Mutating a minibinder against dihydrofolate reductase

The target is dihydrofolate reductase from Pseudomonadota: MTRLALIAAVARNGIIGVANRLPWHLPEDMKFFRETTRGQPVIMGRKTWESLPDTFRPLPGRHNIVVSRNPDFRAAGATLVTSLPGALTAAGDADTAYLIGGAELYRQALPLADRLVLTEIDRD

The starting design is a 67-residue minibinder: MSELEESIKEFKDFLKKEGNTPEGQVLLFFVADAMRDKVKGDEEATKEFLDILKESHPSIVEFYENN

Co-folded model of the target and the binder:
């Protein structure tokens, strides 16, 4: 069964988005995340997909799965599904699928998640 | 405008629009990594990529200077 991992950024004091800092601030952590997620599905909501610049859609080296309640939504280069359970089915035989946003999907995913991958955003 | 130049412009716009939101900071890892791959082998484009990061997200510049 494909495991579900959530990737999220949180502020050190628990307030997300307070600091203008990289969520991945250690070089070894960034290298690890690059290597771990490459070749694995990434799951995202429609708004998250639309926030990617056009020349970066789909995210390279990964199966992009987009969740939208609108079955007519077009996401060229991605697999469209209508639910988070549908996204896990679309992930197929992958070892781990990574949820990368947005907020509504994170809320749905918490009871289903096998793993949380959190990074801390520092404040100055 | 070349395809690479267009991607650099889009990357810069992404950082302005999304680079400070919690959702955008997760995406930033993937987008910056993709931009790094696009500039690979082009010395001027690599410099521009790093200068853009240095201005807005200096904490990750070291990673991309070494990777």
């Amino acid at each position: 069964m494909t495991r579900l991992a959530l990737i999220a950024a949180v502020a050190r004091n628990g307030i997300i988005g307070v600091a203008n800092r990289l969520p991945w601030h250690l070089p070894e952590d960034m290298k690890f995340f690059r290597e771990t997620t490459r070749g694995q599905p990434v799951i995202m909501g429609r708004k998250t997909w639309e926030s990617l610049p056009d020349t970066f859609r789909p995210l390279p080296g990964r199966h992009n799965i987009v969740v939208s309640r609108n079955p007519d939504f077009r996401a060229a280069g991605a697999t469209l599904v209508t639910s988070l359970p549908g996204a896990l089915t679309a992930a197929g035989d992958a070892d781990t699928a990574y949820l990368i946003g947005g907020a509504e999907l994170y809320r749905q995913a918490l009871p289903l998640a096998d793993r949380l991958v959190l990074t801390e955003i520092d404040r100055d | 405008m070349s395809e690479l130049e267009e991607s650099i412009k889009e990357f810069k716009d992404f950082l302005k629009k999304e680079g400070n939101t919690p959702e955008g900071q997760v995406l930033l890892f993937f987008v910056a990594d993709a931009m790094r791959d696009k500039v690979k082998g082009d010395e001027e484009a690599t410099k521009e990529f790093l200068d853009i990061l240095k201005e807005s997200h200096p904490s990750i510049v070291e990673f991309y200077e070494n990777n």

Every structure here is computed and every binding outcome is inferred from those models, with nothing measured.

The first variant, with the starting design as the reference, is N to Q at position 67, and it leaves predicted binding essentially unchanged. At the binder's C-terminus, the asparagine only grazes the target's K31 and R34. The longer glutamine reaches R34 with a hydrogen bond, but a bond made from a chain end, probably in competition with water, seems to be worth little. N67 stays.

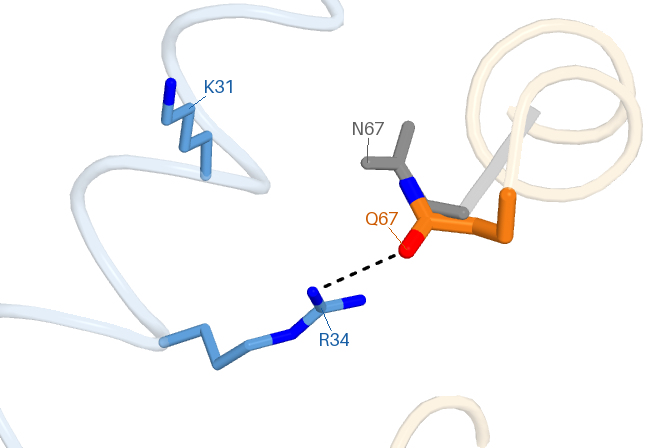
N to Q at binder position 67 beside the target's K31 and R34, with the old side chain gray, the new one orange and target residues blue. In every panel, a dashed line is a polar contact in that particular model; the discussion ignores those that don't recur across predictions.

For V to F at position 31, the predicted verdict is a loss. This valine, in the binder's second helix, rests against the target's F56, and phenylalanine extends the contact to L52, P53 and L59. Meanwhile the first helix suffers: the binder's F11 comes off the target's F56, F14 comes off P53, and E10 loses its hydrogen bond to the D54 backbone. The rigid ring appears to gain its contacts at its neighbors' expense.

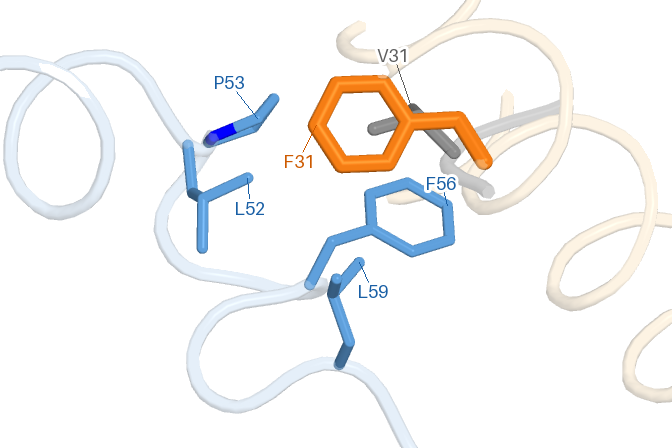
V to F at binder position 31, with the target's L52, P53, F56 and L59.

The effect of V to S at position 31 on predicted binding is detrimental. Serine still touches the target's F56, but a small hydroxyl-bearing side chain is a poor partner for an aromatic ring in oily surroundings, which is the likely cost. The binder's E10 again loses its bond to the target's D54 backbone. The reference keeps its valine.

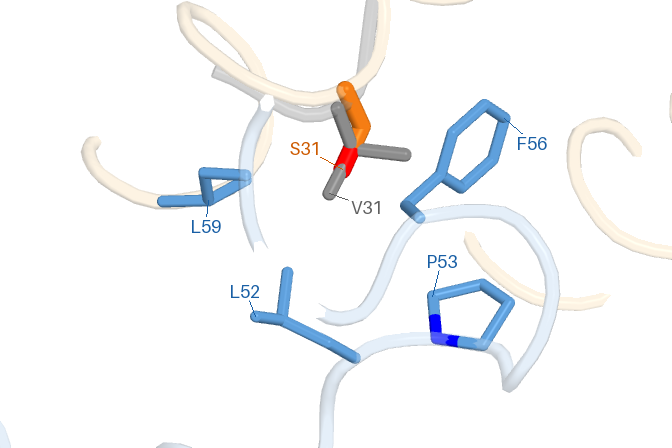
V to S at binder position 31, with the target's L52, P53, F56 and L59.

With F to Y at position 63, the binder is predicted to grip the target about as well as the reference does. The phenylalanine, on the fourth helix, lies against the target's P27, M30, K31 and R34. Tyrosine holds all of these except R34. The binder's F29 also leaves R34 but picks up the target's L26, M30 and T119, so the changes may cancel. The mutation is not kept.

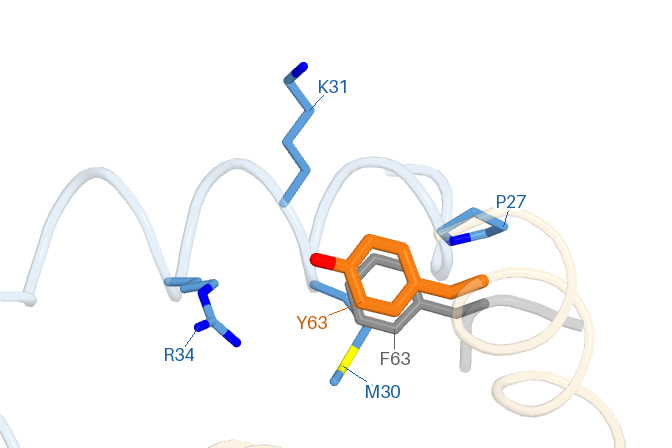
F to Y at binder position 63, with the target's P27, M30, K31 and R34.

Changing A to M at position 34 weakens predicted binding. The alanine, on the second helix, fits against the target's F56 and P60, and methionine adds L59. Other contacts shift as well, and the binder's F29 and F63 both lose the target's R34. I read this as a snug spot where a long side chain disturbs how the binder sits, so A34 stays.

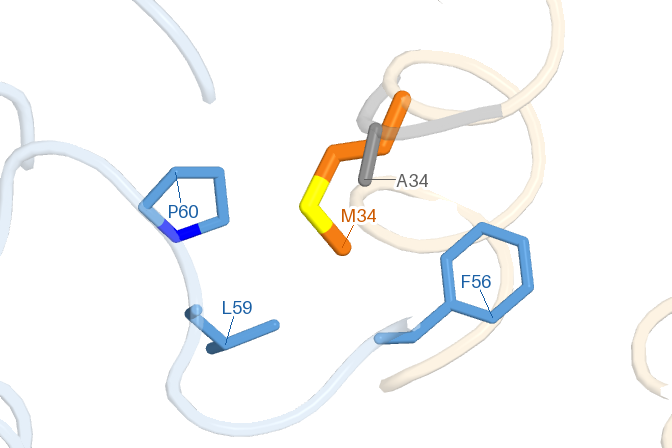
A to M at binder position 34, with the target's F56, L59 and P60.

The computed verdict on P to W at position 22 is neutral. At the start of the second helix, the proline hardly reaches the target's A9. Tryptophan makes proper contact there but finds no other steady partner, a small return for so large a ring. The reference retains proline.

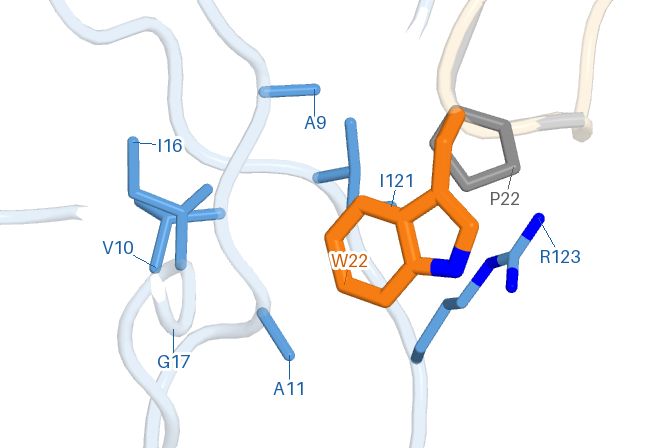
P to W at binder position 22, with nearby target residues including A9, V10, I16 and I121.

The effect of E to I at position 10 is predicted to be neutral. This glutamate in the first helix lies on the target's P53 and T55, and hydrogen-bonds to the T55 side chain and the backbone of D54 and T55. It also sits close to the negative charge of D54. Isoleucine preserves the packing while removing both the bonds and the repulsion, plausibly an even trade. E10 remains.

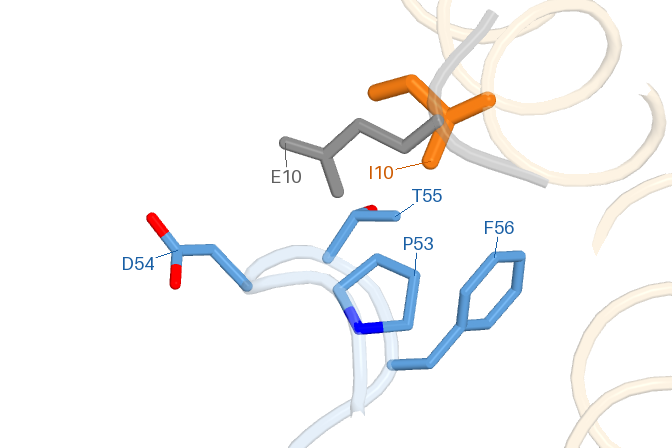
E to I at binder position 10, with the target's P53, D54, T55 and F56.

With F to V at position 29, the modelled grip on the target is about the same. The phenylalanine, in the second helix, touches the target's W24, F33 and R34, whereas valine touches M30 and F33. The binder's Q25 gains a hydrogen bond to the target's W24, and its F30 reaches T37. A smaller hydrophobic residue apparently serves here, though it offers no reason to replace the reference.

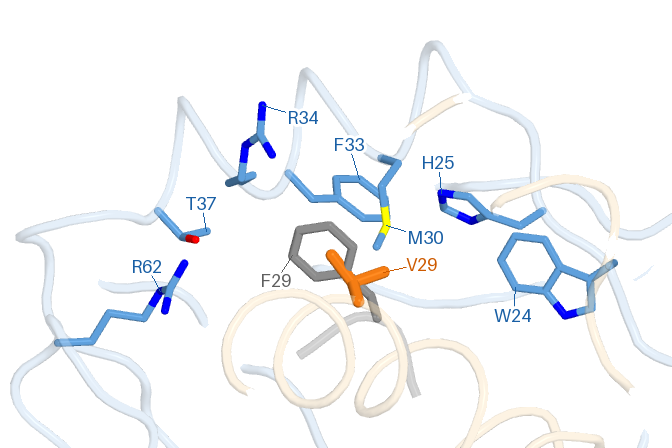
F to V at binder position 29, with nearby target residues including W24, M30, F33 and R34.

Mutating S to R at position 56 leaves predicted binding where it was. This position is on the binder's third helix, and neither side chain makes a lasting contact with the target. The new charge has no partner across the interface, and the mutation is dropped.

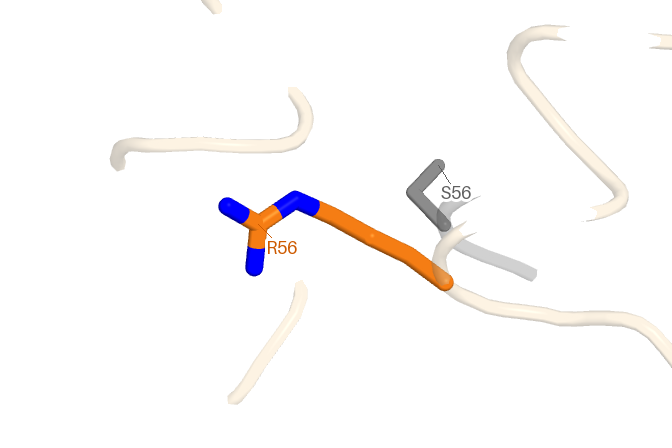
S to R at binder position 56, with no target residue near enough to draw.

For V to M at position 31, the predicted verdict is a gain. Where valine meets only the target's F56, methionine also covers L52 and P53. Phenylalanine reaches these residues too, but methionine does so without costing the first helix any contacts. Its unbranched, flexible side chain can probably follow the available space in a way that a ring cannot, while supplying the nonpolar surface that serine lacks. This variant becomes the reference.

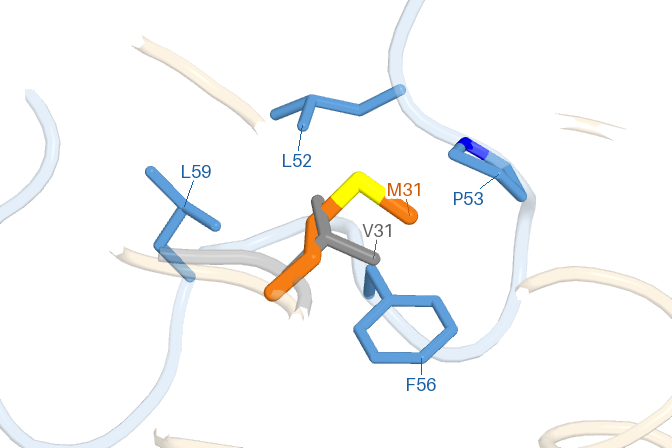
V to M at binder position 31, with the target's L52, P53, F56 and L59.

The effect of F to R at position 29 on predicted binding is severely detrimental. In the reference, the phenylalanine lies against the target's F33 and R34. With arginine the binder adopts a different pose, in which the new side chain hydrogen-bonds to the target's S51 and rests on S51 and L52. Since valine was tolerated earlier, losing the ring is unlikely to be the whole problem. More probably, the original site rejects a positive charge between the target's F33 and R34. F29 stays.

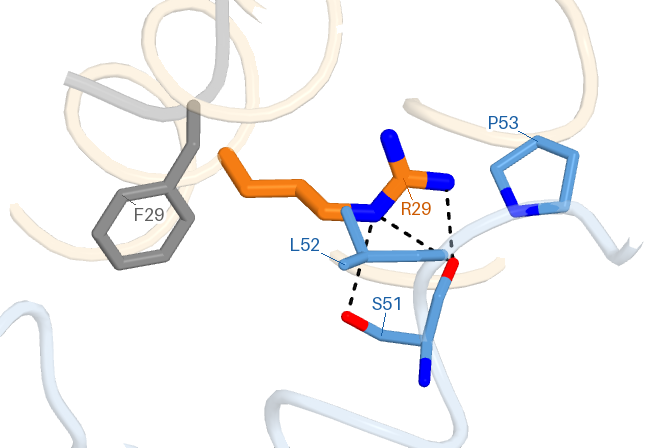
F to R at binder position 29, with the old binder laid onto the new pose and the target's S51, L52 and P53 drawn.

With D to E at position 33, the binder is predicted to grip the target better. The aspartate, on the second helix, lies against the target's R34 and forms salt bridges with R34 and R38. Glutamate keeps the packing and the bridge to R34 but gives up R38, and the backbone of the binder's N67 now hydrogen-bonds to R34. The extra methylene may hold that arginine in a better position, which would matter more than the lost bridge. The new reference carries both M31 and E33.

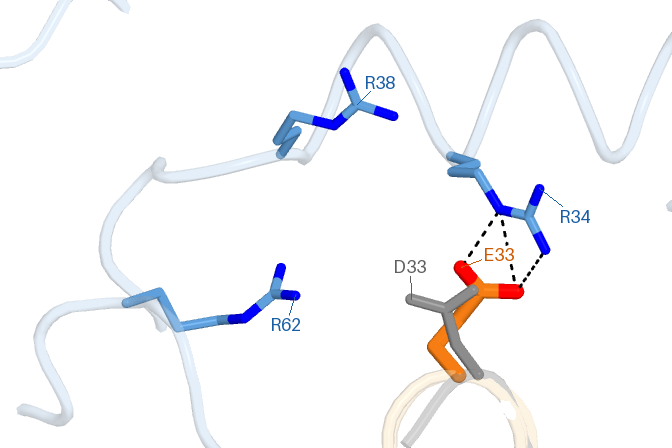
D to E at binder position 33, with the target's R34, R38 and R62.

Replacing F with I at position 14 greatly weakens predicted binding. From the first helix, the phenylalanine sits on the target's P53, the kind of ring-on-proline contact that is often favorable. Isoleucine misses P53 and only brushes S51. The loss is large for so local a change, so the ring may also help to brace the binder's own helices, though the contacts do not show this. F14 is retained.

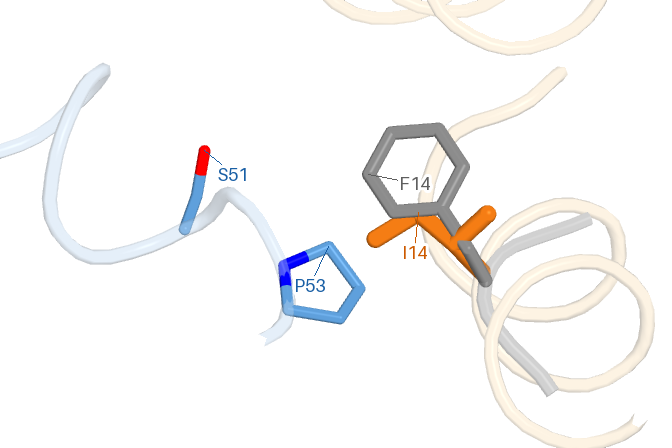
F to I at binder position 14, with the target's S51 and P53.

The computed verdict on S to L at position 56 is neutral. Like serine and arginine, leucine finds no steady partner on the target. Elsewhere, the binder's R36 and I60 pick up the target's R34 and W24, and its Y64 loses M30, with no apparent net effect. The reference is unchanged.

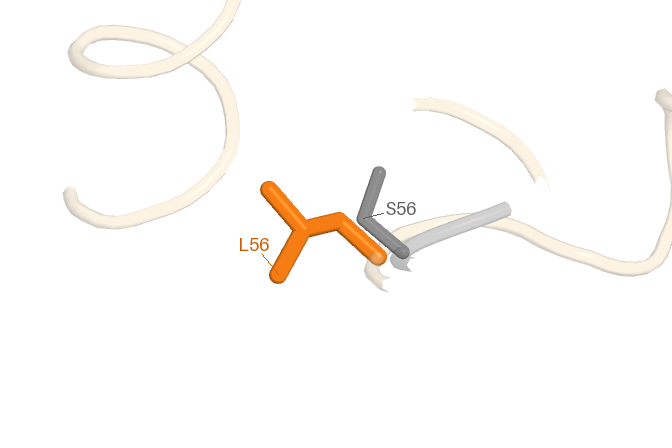
S to L at binder position 56, with no target residue near enough to draw.

The effect of F to Y at position 63, now in the reference carrying M31 and E33, is predicted to be detrimental. As before, tyrosine keeps the target's P27, M30 and K31 and lets go of R34. This time the hydrogen bond from the binder's N67 backbone to R34, which arrived with E33, also disappears. That may be why a mutation that was neutral in the starting design is costly here, and F63 stays.

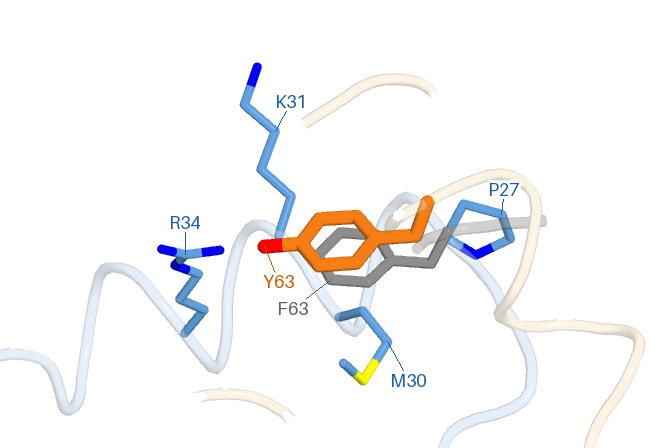
F to Y at binder position 63 in the design carrying M31 and E33, with the target's P27, M30, K31 and R34.

With F to R at position 30, the predicted grip on the target is far worse. This phenylalanine reaches from the second helix into a largely hydrophobic pocket lined by the target's I7, V42, L59, R62 and I100. The arginine variant cannot be placed on the target with confidence, so there are no new contacts to interpret. Burying a positive charge among aliphatic side chains, next to the target's own R62, would be expected to cost a great deal. The reference keeps F30.

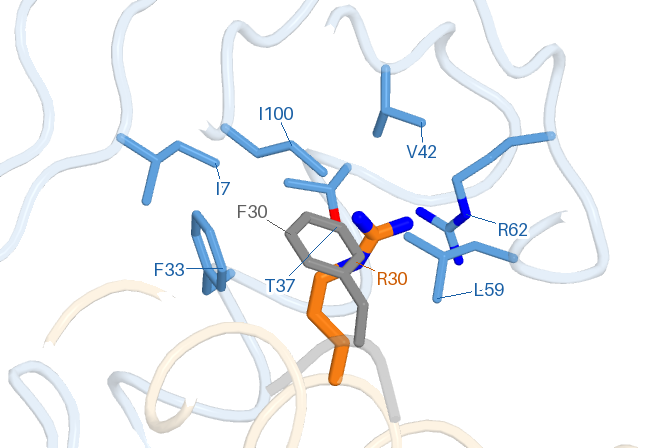
F to R at binder position 30, with the variant laid onto the earlier design's pose and target residues including I7, V42, L59, R62 and I100 drawn.

Changing E to L at position 10 weakens predicted binding. Leucine stays on the target's P53 but loses both the packing and the hydrogen bonds that glutamate makes with T55. Isoleucine also gave up those bonds, yet it stayed against T55 and was neutral. This suggests that covering T55 is what counts, although the two mutations were made in different references. E10 is kept.

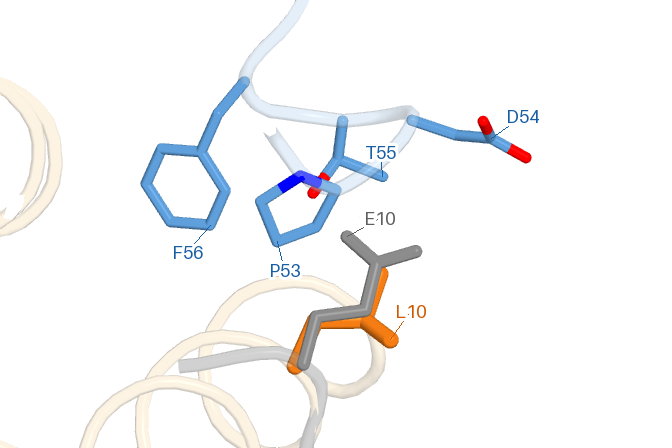
E to L at binder position 10, with the target's P53, D54, T55 and F56.

For E to Y at position 33, the predicted verdict is a loss. Tyrosine still lies against the target's R34 but cannot form the salt bridge. The binder's F29 also comes away from R34, and its I60 and Y64 from the target's M30. Both the missing charge and the added bulk may contribute, and glutamate stays.

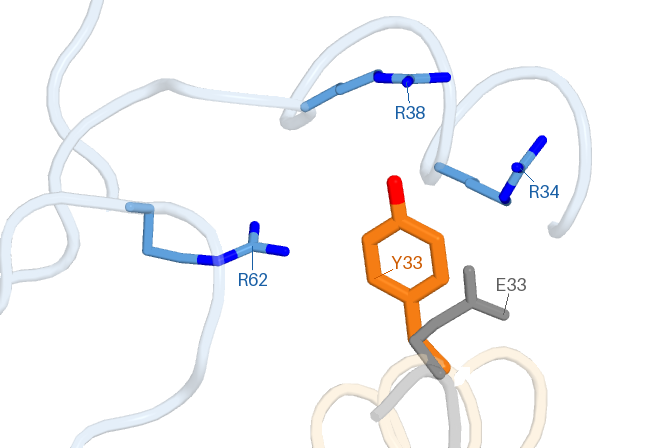
E to Y at binder position 33, with the target's R34, R38 and R62.

The effect of E to R at position 3 on predicted binding is neutral. Near the start of the first helix, the glutamate only skims the target's T55. Arginine settles against T55 and forms a salt bridge with D54, while the binder's S59 and I60 gain contacts with the target's H25 and W24. The contacts do not explain why this brings no benefit, though a bridge at the rim may be well screened by water. The mutation is not carried forward.

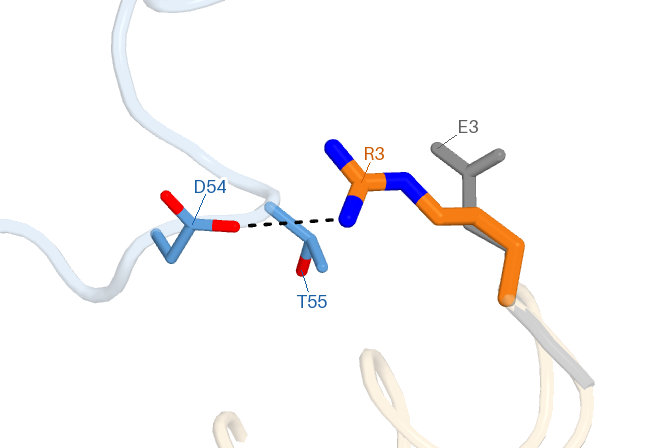
E to R at binder position 3, with the target's D54 and T55.

The best design overall carries V to M at position 31 and D to E at position 33. It is predicted to bind far better than the starting design, and its modelled interface is confident.

Its sequence is: MSELEESIKEFKDFLKKEGNTPEGQVLLFFMAEAMRDKVKGDEEATKEFLDILKESHPSIVEFYENN

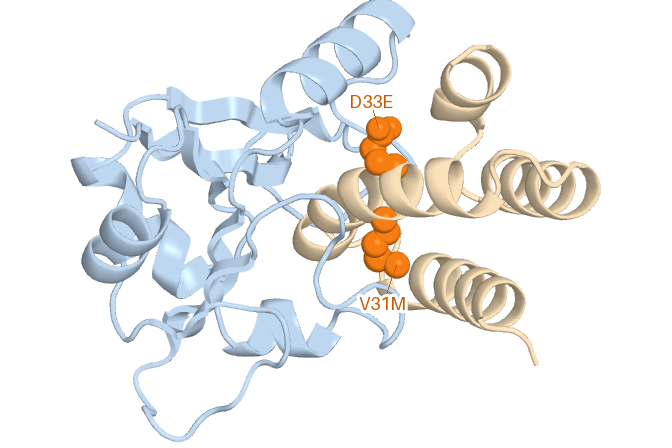
The whole final complex, with the target pale blue, the binder pale orange and the side chains that differ from the start as orange spheres.

For this target, the predictions favor a hydrophobic face on the binder's second helix. Position 30 wants a residue like phenylalanine for the pocket around the target's I7, V42, L59 and I100. The binder's V26 and L27 pack nearby, though neither was varied. Position 29 accepts phenylalanine or valine, and arginine should be avoided at both 29 and 30.

Along the target's loop from L52 to P60, shape appears to matter as much as hydrophobicity. The models prefer flexible methionine at binder position 31 over valine, and either over serine or phenylalanine. They favor small alanine over methionine at 34, an aromatic ring at 14 to cover the target's P53, and a side chain at 10 that stays against the target's T55, as glutamate and isoleucine do.

At the target's R34, the predictions favor an acid at binder position 33, preferably glutamate, accompanied by phenylalanine rather than tyrosine at 63. The mutations tried at binder positions 3, 22, 56 and 67 make little predicted difference, even when they add a hydrogen bond or a salt bridge. Above all, the models favor side chains that improve the fit at the center of the interface without dislodging their neighbors.